Nanobody changes against an Actinomycetes carrier domain-containing protein

The starting design is a nanobody that settles into no reliable position on its target, a carrier domain-containing protein from Actinomycetes (possibly a single domain of it). All structures and binding outcomes here are computed, not measured. Residues are numbered sequentially along each chain, not by an antibody scheme.

Target: METPDVRAVVTGITAEVLGVDPAALHSTNALTDLPTFSSFRIVEIVERVEEELDTEVEASELTPDNLSRLDTLTALFERTLRTSGVPG

Starting design: QVQLVESGGALVQPGGSLRLSCAASGFTLSDSSIRWYRQAPGKEREWVAGISSIEDETSYEDSVEGRFTISRDDARNTVYLQMNSLKPEDTAVYYCTKLEIDFGGPIAGRYWGQGTQVTVSS

Modelled complex:
Amino acid sequence: METPDVRAVVTGITAEVLGVDPAALHSTNALTDLPTFSSFRIVEIVERVEEELDTEVEASELTPDNLSRLDTLTALFERTLRTSGVPG
Amino acid sequence: QVQLVESGGALVQPGGSLRLSCAASGFTLSDSSIRWYRQAPGKEREWVAGISSIEDETSYEDSVEGRFTISRDDARNTVYLQMNSLKPEDTAVYYCTKLEIDFGGPIAGRYWGQGTQVTVSS
């Protein structure tokens, strides 16, 4: 079974939803610093990544620390996939 | 408080049509992404269709594309799923859902309606 490239999926979807070049994402400290960031855009990012990876993030994990940076958002989905084979 | 109520599910014959409604309260649909999921007996829940708050982009699971249409009526605060050319494999409970993320307050909820049963049977 091929493991999805979570980093690539998160980066691509985030860039598309925020309307920015992926290179701009790697050079930013926080997604919240980007002028197009908003609460409904981060929801769209999360939902599109969930659909692409066929997973569902626990609501308790959807925190500012996890959602405000590309690296923490990627790590969130990486650990979500590690636990998605266990119900709950 | 965020609430979603699905309606419009019924028994129809193959090839028939139904329109499902997802009435929202406690938030404004024009600023929200809404997704439809369905769950058939003995199967895992699957995504069916979505409508984005960003430029009203719509998306569909492959098996329903071309047959189902999602739309939004902001005046009624309601999302619709128009289902045409229905097949027995479309039989399921259909749910509309919303993910809410609120920086600075209680941080997130996944909201689901109670579901509406669609049965396609000859």
């Amino acid at each position: 079974m091929e493991t999805p490239d979570v980093r690539a999926v998160v980066t691509g979807i985030t860039a598309e939803v925020l309307g920015v070049d992926p290179a701009a994402l790697h050079s930013t400290n926080a997604l919240t610093d980007l002028p197009t960031f908003s609460s409904f855009r981060i929801v769209e990012i999360v939902e599109r990544v969930e659909e692409e990876l066929d997973t569902e993030v626990e609501a308790s994990e959807l925190t500012p620390d996890n959602l405000s940076r590309l690296d923490t958002l990627t790590a969130l989905f990486e650990r979500t996939l590690r636990t998605s084979g266990v119900p709950g | 408080q965020v609430q979603l109520v699905e309606s419009g599910g019924a028994l129809v014959q193959p090839g028939g049509s139904l329109r499902l409604s997802c009435a929202a309260s406690g938030f404004t649909l024009s600023d929200s992404s809404i997704r439809w999921y369905r769950q058939a007996p003995g199967k895992e829940r699957e995504w069916v269709a979505g409508i984005s708050s960003i430029e009203d982009e719509t998306s569909y699971e492959d098996s329903v594309e071309g047959r189902f249409t999602i739309s939004r009526d902001d005046a009624r605060n309601t999302v619709y799923l128009q289902m045409n050319s229905l097949k027995p494999e479309d039989t399921a409970v259909y749910y509309c859902t919303k993910l809410e993320i609120d920086f600075g307050g209680p941080i997130a909820g996944r909201y689901w309606g109670q579901g509406t049963q669609v049965t396609v049977s000859s």

The first mutant combines R35→E in CDR1 with I107→F in CDR3, and is predicted to bind more weakly than the start. Neither design docks convincingly, so contacts cannot explain the difference. The start remains the running best.

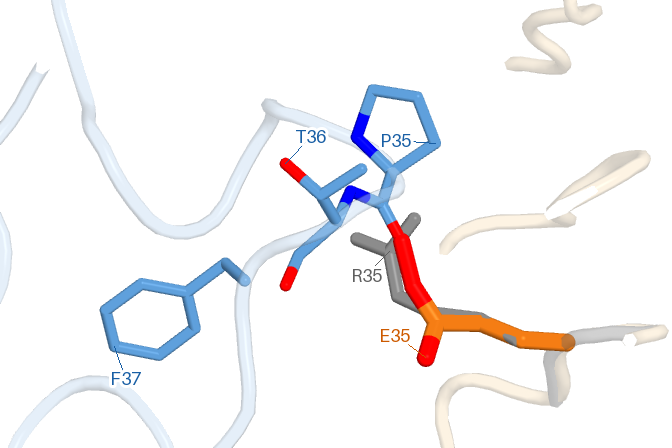
R35→E near target P35, T36 and F37, with the old binder laid onto the new pose (old side chain gray, new orange, target residues blue). Each close-up shows one of several predicted models, with close polar atoms joined by dashes; the description keeps to bonds found in a majority of the models.

When E57→R in CDR2 and P106→G in CDR3 are modeled, the complex is greatly stabilized. A defined pose appears, with R57 forming salt bridges to target E44 and E51 and lying against target R48 despite their like charge. G106 makes no lasting contact. A positive residue plausibly suits this acidic helix, and glycine may free the loop, but their contributions are not separated. Both changes are kept.

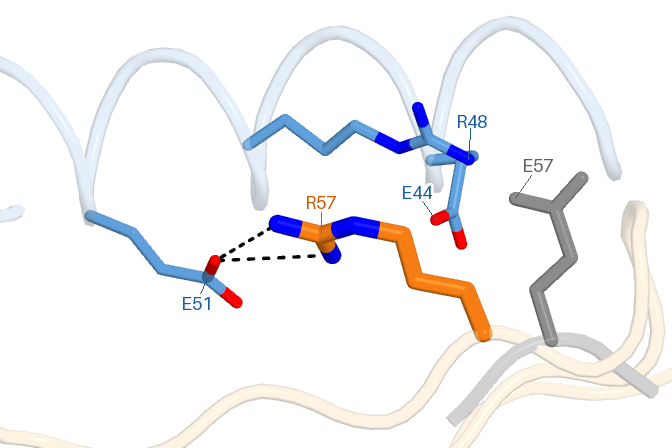
E57→R with target E44, R48 and E51.

The G109→A mutant, in CDR3, should bind more avidly than the running best. Old and new residues alike only graze target A59, so contacts do not explain the gain; alanine may steady the loop. A109 is carried forward.

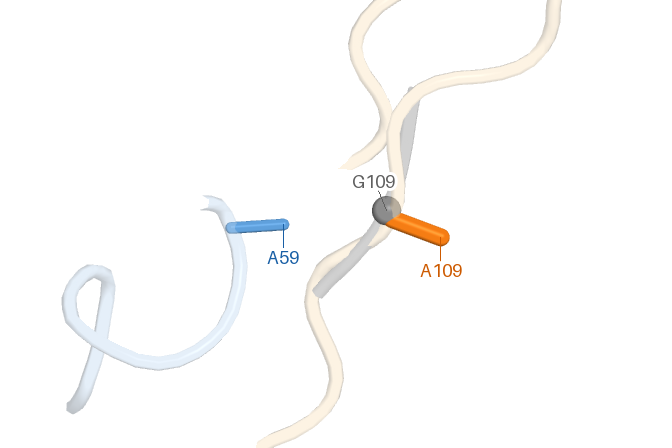
G109→A with target A59.

S53→A in CDR2 leaves the predicted stability of the complex about unchanged. Serine has no persistent partner, while alanine rests against target F40, apparently to little benefit. S53 stays.

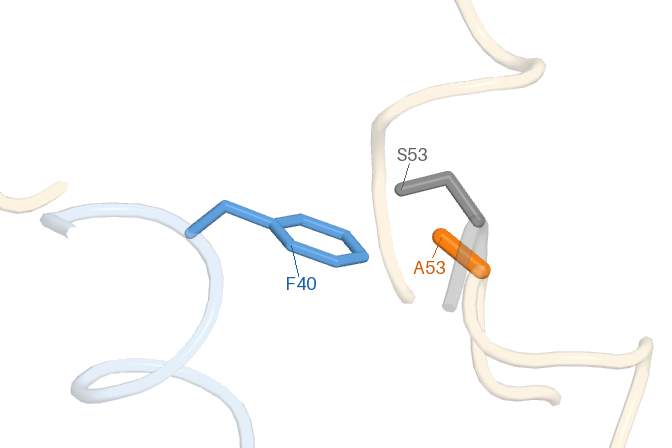
S53→A with target F40.

If the reversions R57→E and G106→P were made, binding would be expected to suffer badly. Position 57 gives up its salt bridge to target E44 and its packing on R48, and position 106 stops brushing target P64. Binder R35 gains a bridge to target E44, while binder F103 loses a backbone hydrogen bond to target S39. This supports R57 and G106 as a pair, and both stay.

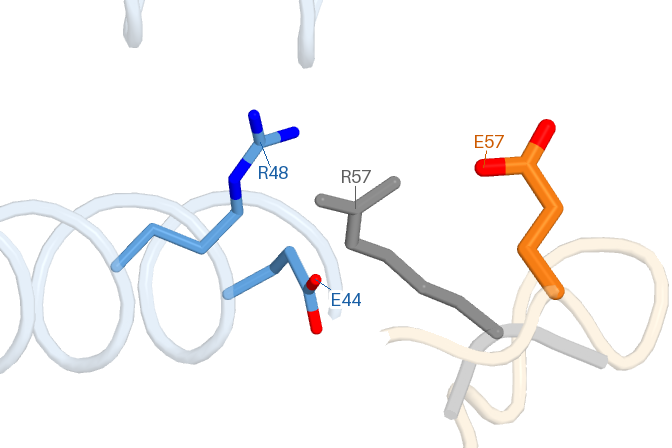
R57→E with target E44 and R48.

For the mutant with S33→K in CDR1 and D102→Y in CDR3, predicted affinity rises. S33 hydrogen-bonds to target E47, whereas K33 packs against it and forms salt bridges to E44 and E51. Position 102 loses a faint touch on target S39. Binder R110 gains a bridge to target E47, although binder L99 leaves target V46 and F103 loses its bond to S39. Lysine's reach into the acidic patch is a plausible cause, but tyrosine may contribute. Both join the running best.

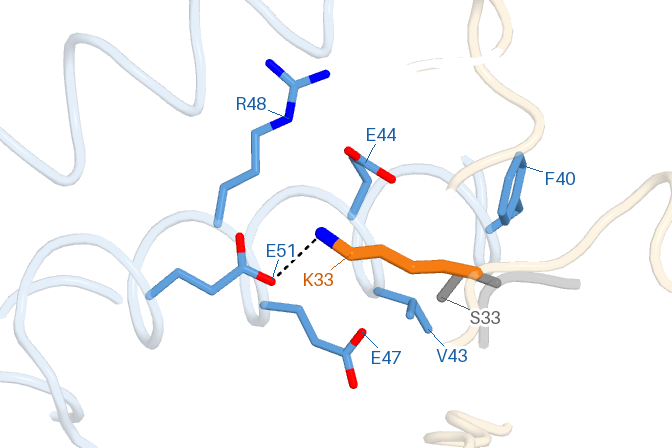
S33→K with target F40, V43, E44, E47, R48 and E51.

Set against the running best, the mutant with K33→S and, in CDR3, I101→F is predicted to bind more weakly. F101 keeps isoleucine's packing on target I42, V43 and L67 and adds L62 and T63, and binder F103 regains its bond to S39. However, S33 offers only a hydrogen bond to target E47, and binder R110 loses its bridge there. The lost charge pairs may outweigh any extra packing. Neither change is kept.

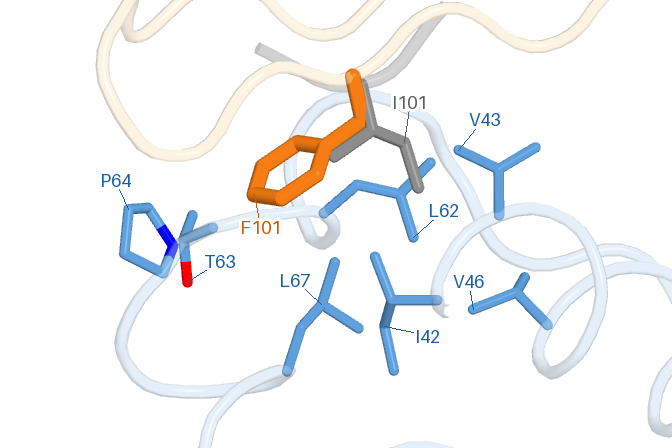
I101→F with target I42, V43, L62, T63 and L67.

When R35→K is modeled in CDR1, the complex is destabilized. Lysine retains arginine's salt bridges to target E47, E50 and E51 and adds packing on E51, while binder E55 gains a bridge to target R48. These contacts do not account for the drop, though arginine's broad, flat charged group may fit clustered carboxylates better. R35 stays.

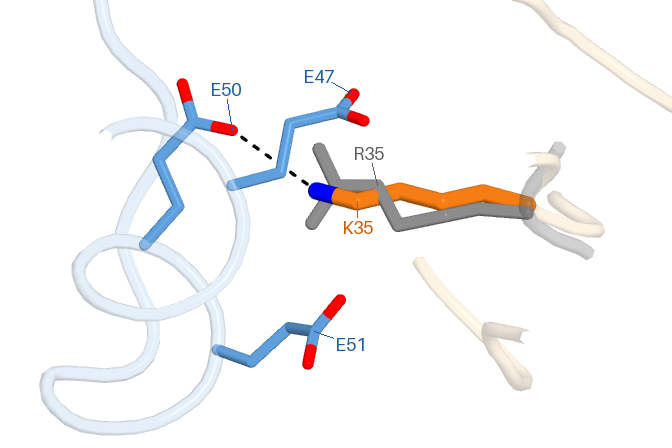
R35→K with target E47, E50 and E51.

The mutant with S53→R in CDR2 and F103→W in CDR3 is expected to bind less avidly than the running best. R53 packs against target F40, which serine only skims. W103 keeps phenylalanine's contacts with target T32, F37, P64 and L67 and adds I42 and S68. Meanwhile binder I101 loses target I42, binder K33 comes near the like charge of target R48, and binder L99 regains target V46. The added bulk may displace well-seated neighbors. Both changes are dropped.

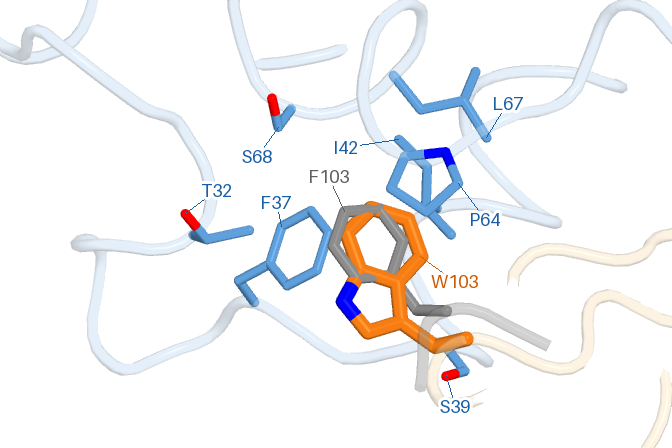
F103→W with target T32, F37, I42, P64, L67 and S68.

The computed outcome of S32→V with K33→N, both in CDR1, is a less stable complex. V32 loses serine's light touch on target F40. N33 hydrogen-bonds to target E44 and E47 in place of lysine's salt bridges, and binder R110 loses its bridge to E47. A neutral amide seems a poor substitute for the charge, though valine may share the blame. The running best stands.

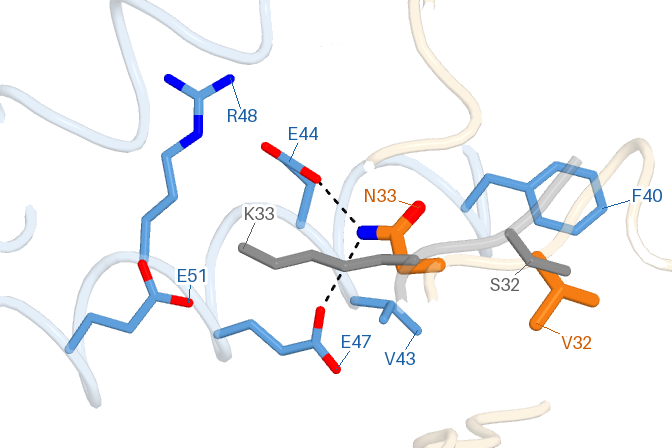
K33→N and S32→V with target F40, E44, E47 and E51.

If K33→H alone were made, predicted binding would be compromised. Histidine hydrogen-bonds to target E44 and E51 and packs on E44 and E47, but lysine's salt bridges disappear, as does the one from binder R110 to E47. Because this mostly neutral ring reaches the same partners, the result suggests that charge matters here. K33 stays.

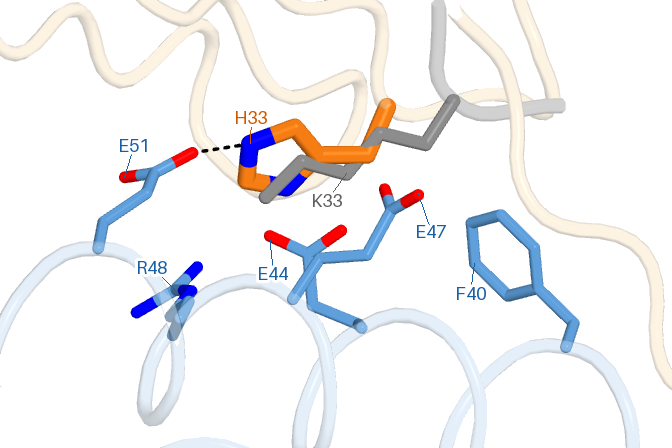
K33→H with target E44, E47 and E51.

For the CDR2 mutant with S52→D and R57→E, predicted affinity falls sharply. Serine's hydrogen bond to target E44 gives way to a close approach of negative charges. Position 57 no longer lies against target R48, and binder R110 loses its bridge to E47. Repulsion from the acidic helix is a likely reason. Neither change is kept.

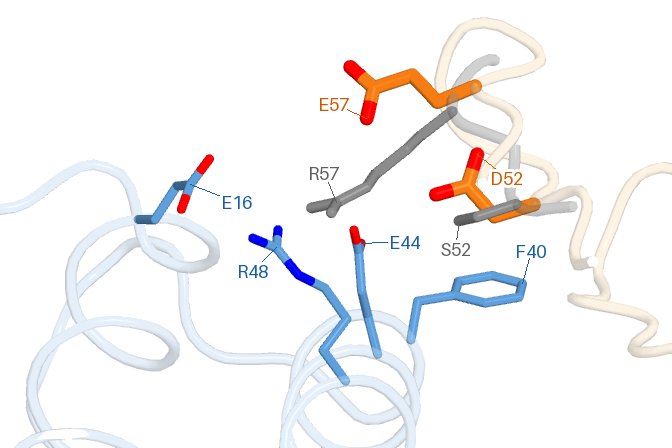
R57→E and S52→D with target E16, F40, E44 and R48.

Compared with the running best, the mutant with S52→P in CDR2 and R110→G in CDR3 is predicted to bind far more weakly. Beforehand, S52 hydrogen-bonds to target E44, while R110 bridges target E47, E50 and E56 and bonds to the backbone of V57. Afterward, no dependable pose remains. Glycine cannot replace that network, and proline may distort CDR2, so either could be responsible. Both are discarded.

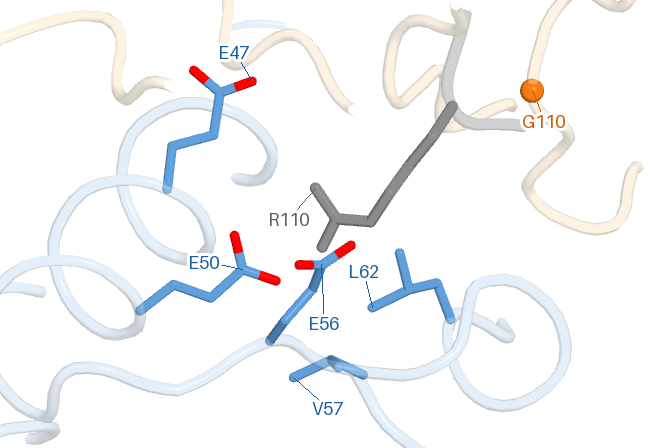
R110→G with target E47, E50, E56, V57 and L62.

When S53→A is modeled again, now alongside K33 and Y102, the stability of the complex is essentially unaffected. A glancing contact with target F40 becomes an equally faint one with E44, consistent with a peripheral position. S53 stays.

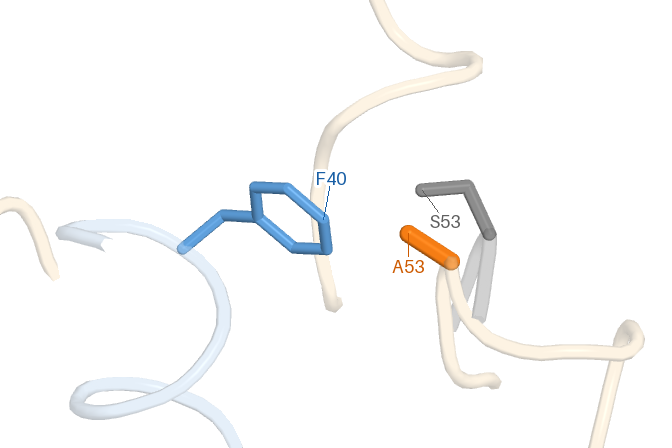
S53→A with target F40.

The mutant with K33→T and S52→D is expected to bind much less avidly than the running best. T33 only skims target V43, E44 and E47, without lysine's bridges, and D52 presses its negative charge against E44 where serine makes a hydrogen bond. Binder R35 and R110 lose their bridges to target E50 and E47, respectively. New packing of binder D31 on target F40 apparently cannot offset the poorer charge match. Neither change is kept.

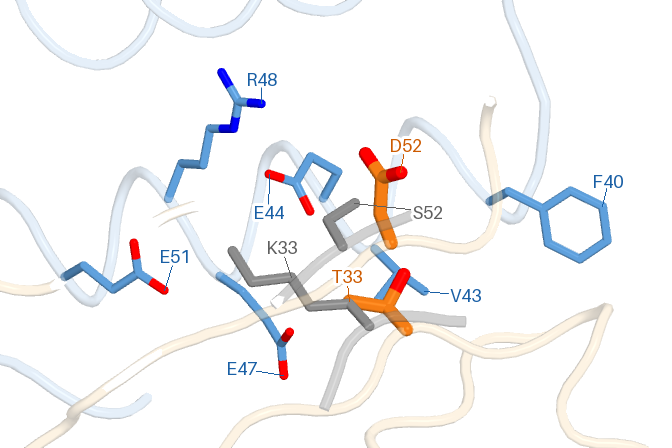
K33→T and S52→D with target F40, V43, E44, E47 and E51.

K33→S with F103→L destabilizes the modeled complex. Position 33 again trades its salt bridges for a hydrogen bond to target E47, and binder R110 loses its bridge there. L103 keeps target F37 but exchanges T32, P64 and L67 for S38 and S39, while binder L99 picks up target V46. Leucine may fill this site less well, but losing lysine could explain the result by itself. Both changes are dropped.

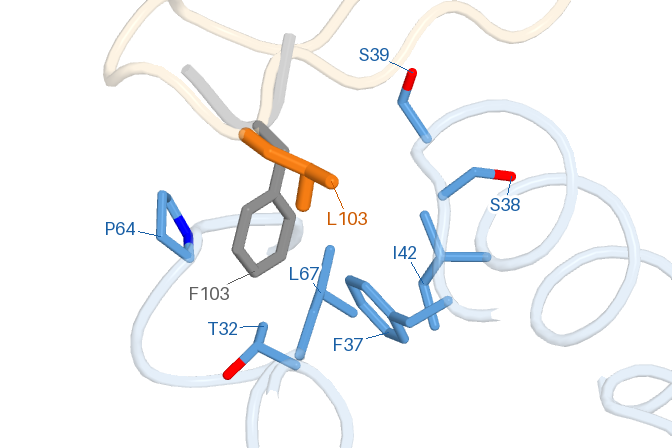
F103→L with target T32, F37, S38, S39, P64 and L67.

The overall best design carries S33→K, E57→R, D102→Y, P106→G and G109→A. It is predicted to bind far better than the start, with moderate confidence in the modeled interface.

Final design: QVQLVESGGALVQPGGSLRLSCAASGFTLSDSKIRWYRQAPGKEREWVAGISSIEDRTSYEDSVEGRFTISRDDARNTVYLQMNSLKPEDTAVYYCTKLEIYFGGGIAARYWGQGTQVTVSS

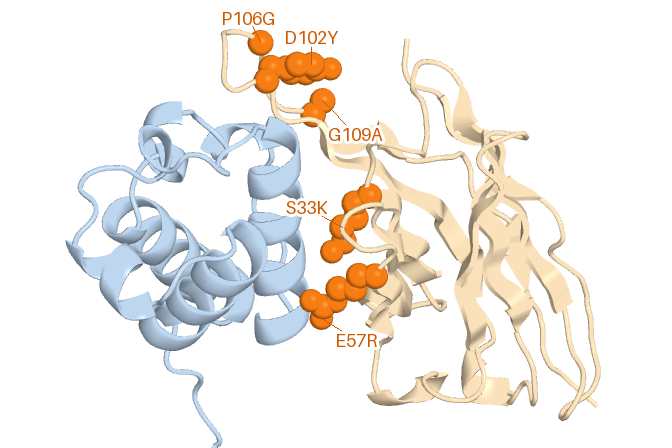
The final complex, with the target pale blue, the binder pale orange and the side chains that differ from the start as orange spheres.

The predictions favor a binder that meets the target's acidic stretch of E44, E47, E50, E51 and E56 with long, positive side chains. Binder K33, R35 and R110 supply the main salt bridges, helped by framework R45. Lysine is preferred to histidine at 33, and arginine to lysine at 35. Small hydroxyl groups at binder S52 and S59 hydrogen-bond to target E44 and E51, respectively, and framework W47 packs on E51. R57 is favored together with G106, although it forms no salt bridge in the final model, and alanine is favored over glycine at 109.

Beside the acidic stretch, the models place hydrophobic binder residues on the target's nonpolar surface: I54 on F40, L99 on V43 and L62, I101 on I42, V43 and L67, F103 among F37, P64 and L67, and A108 on A59 and L62. Mutants with larger rings at 101 or 103 bring no predicted gain, though each carries another change, and position 53 accepts serine or alanine. The predictions argue against removing the charge at 33, and most strongly against combinations that put acids at 52 or 57, or remove S52 and R110 together.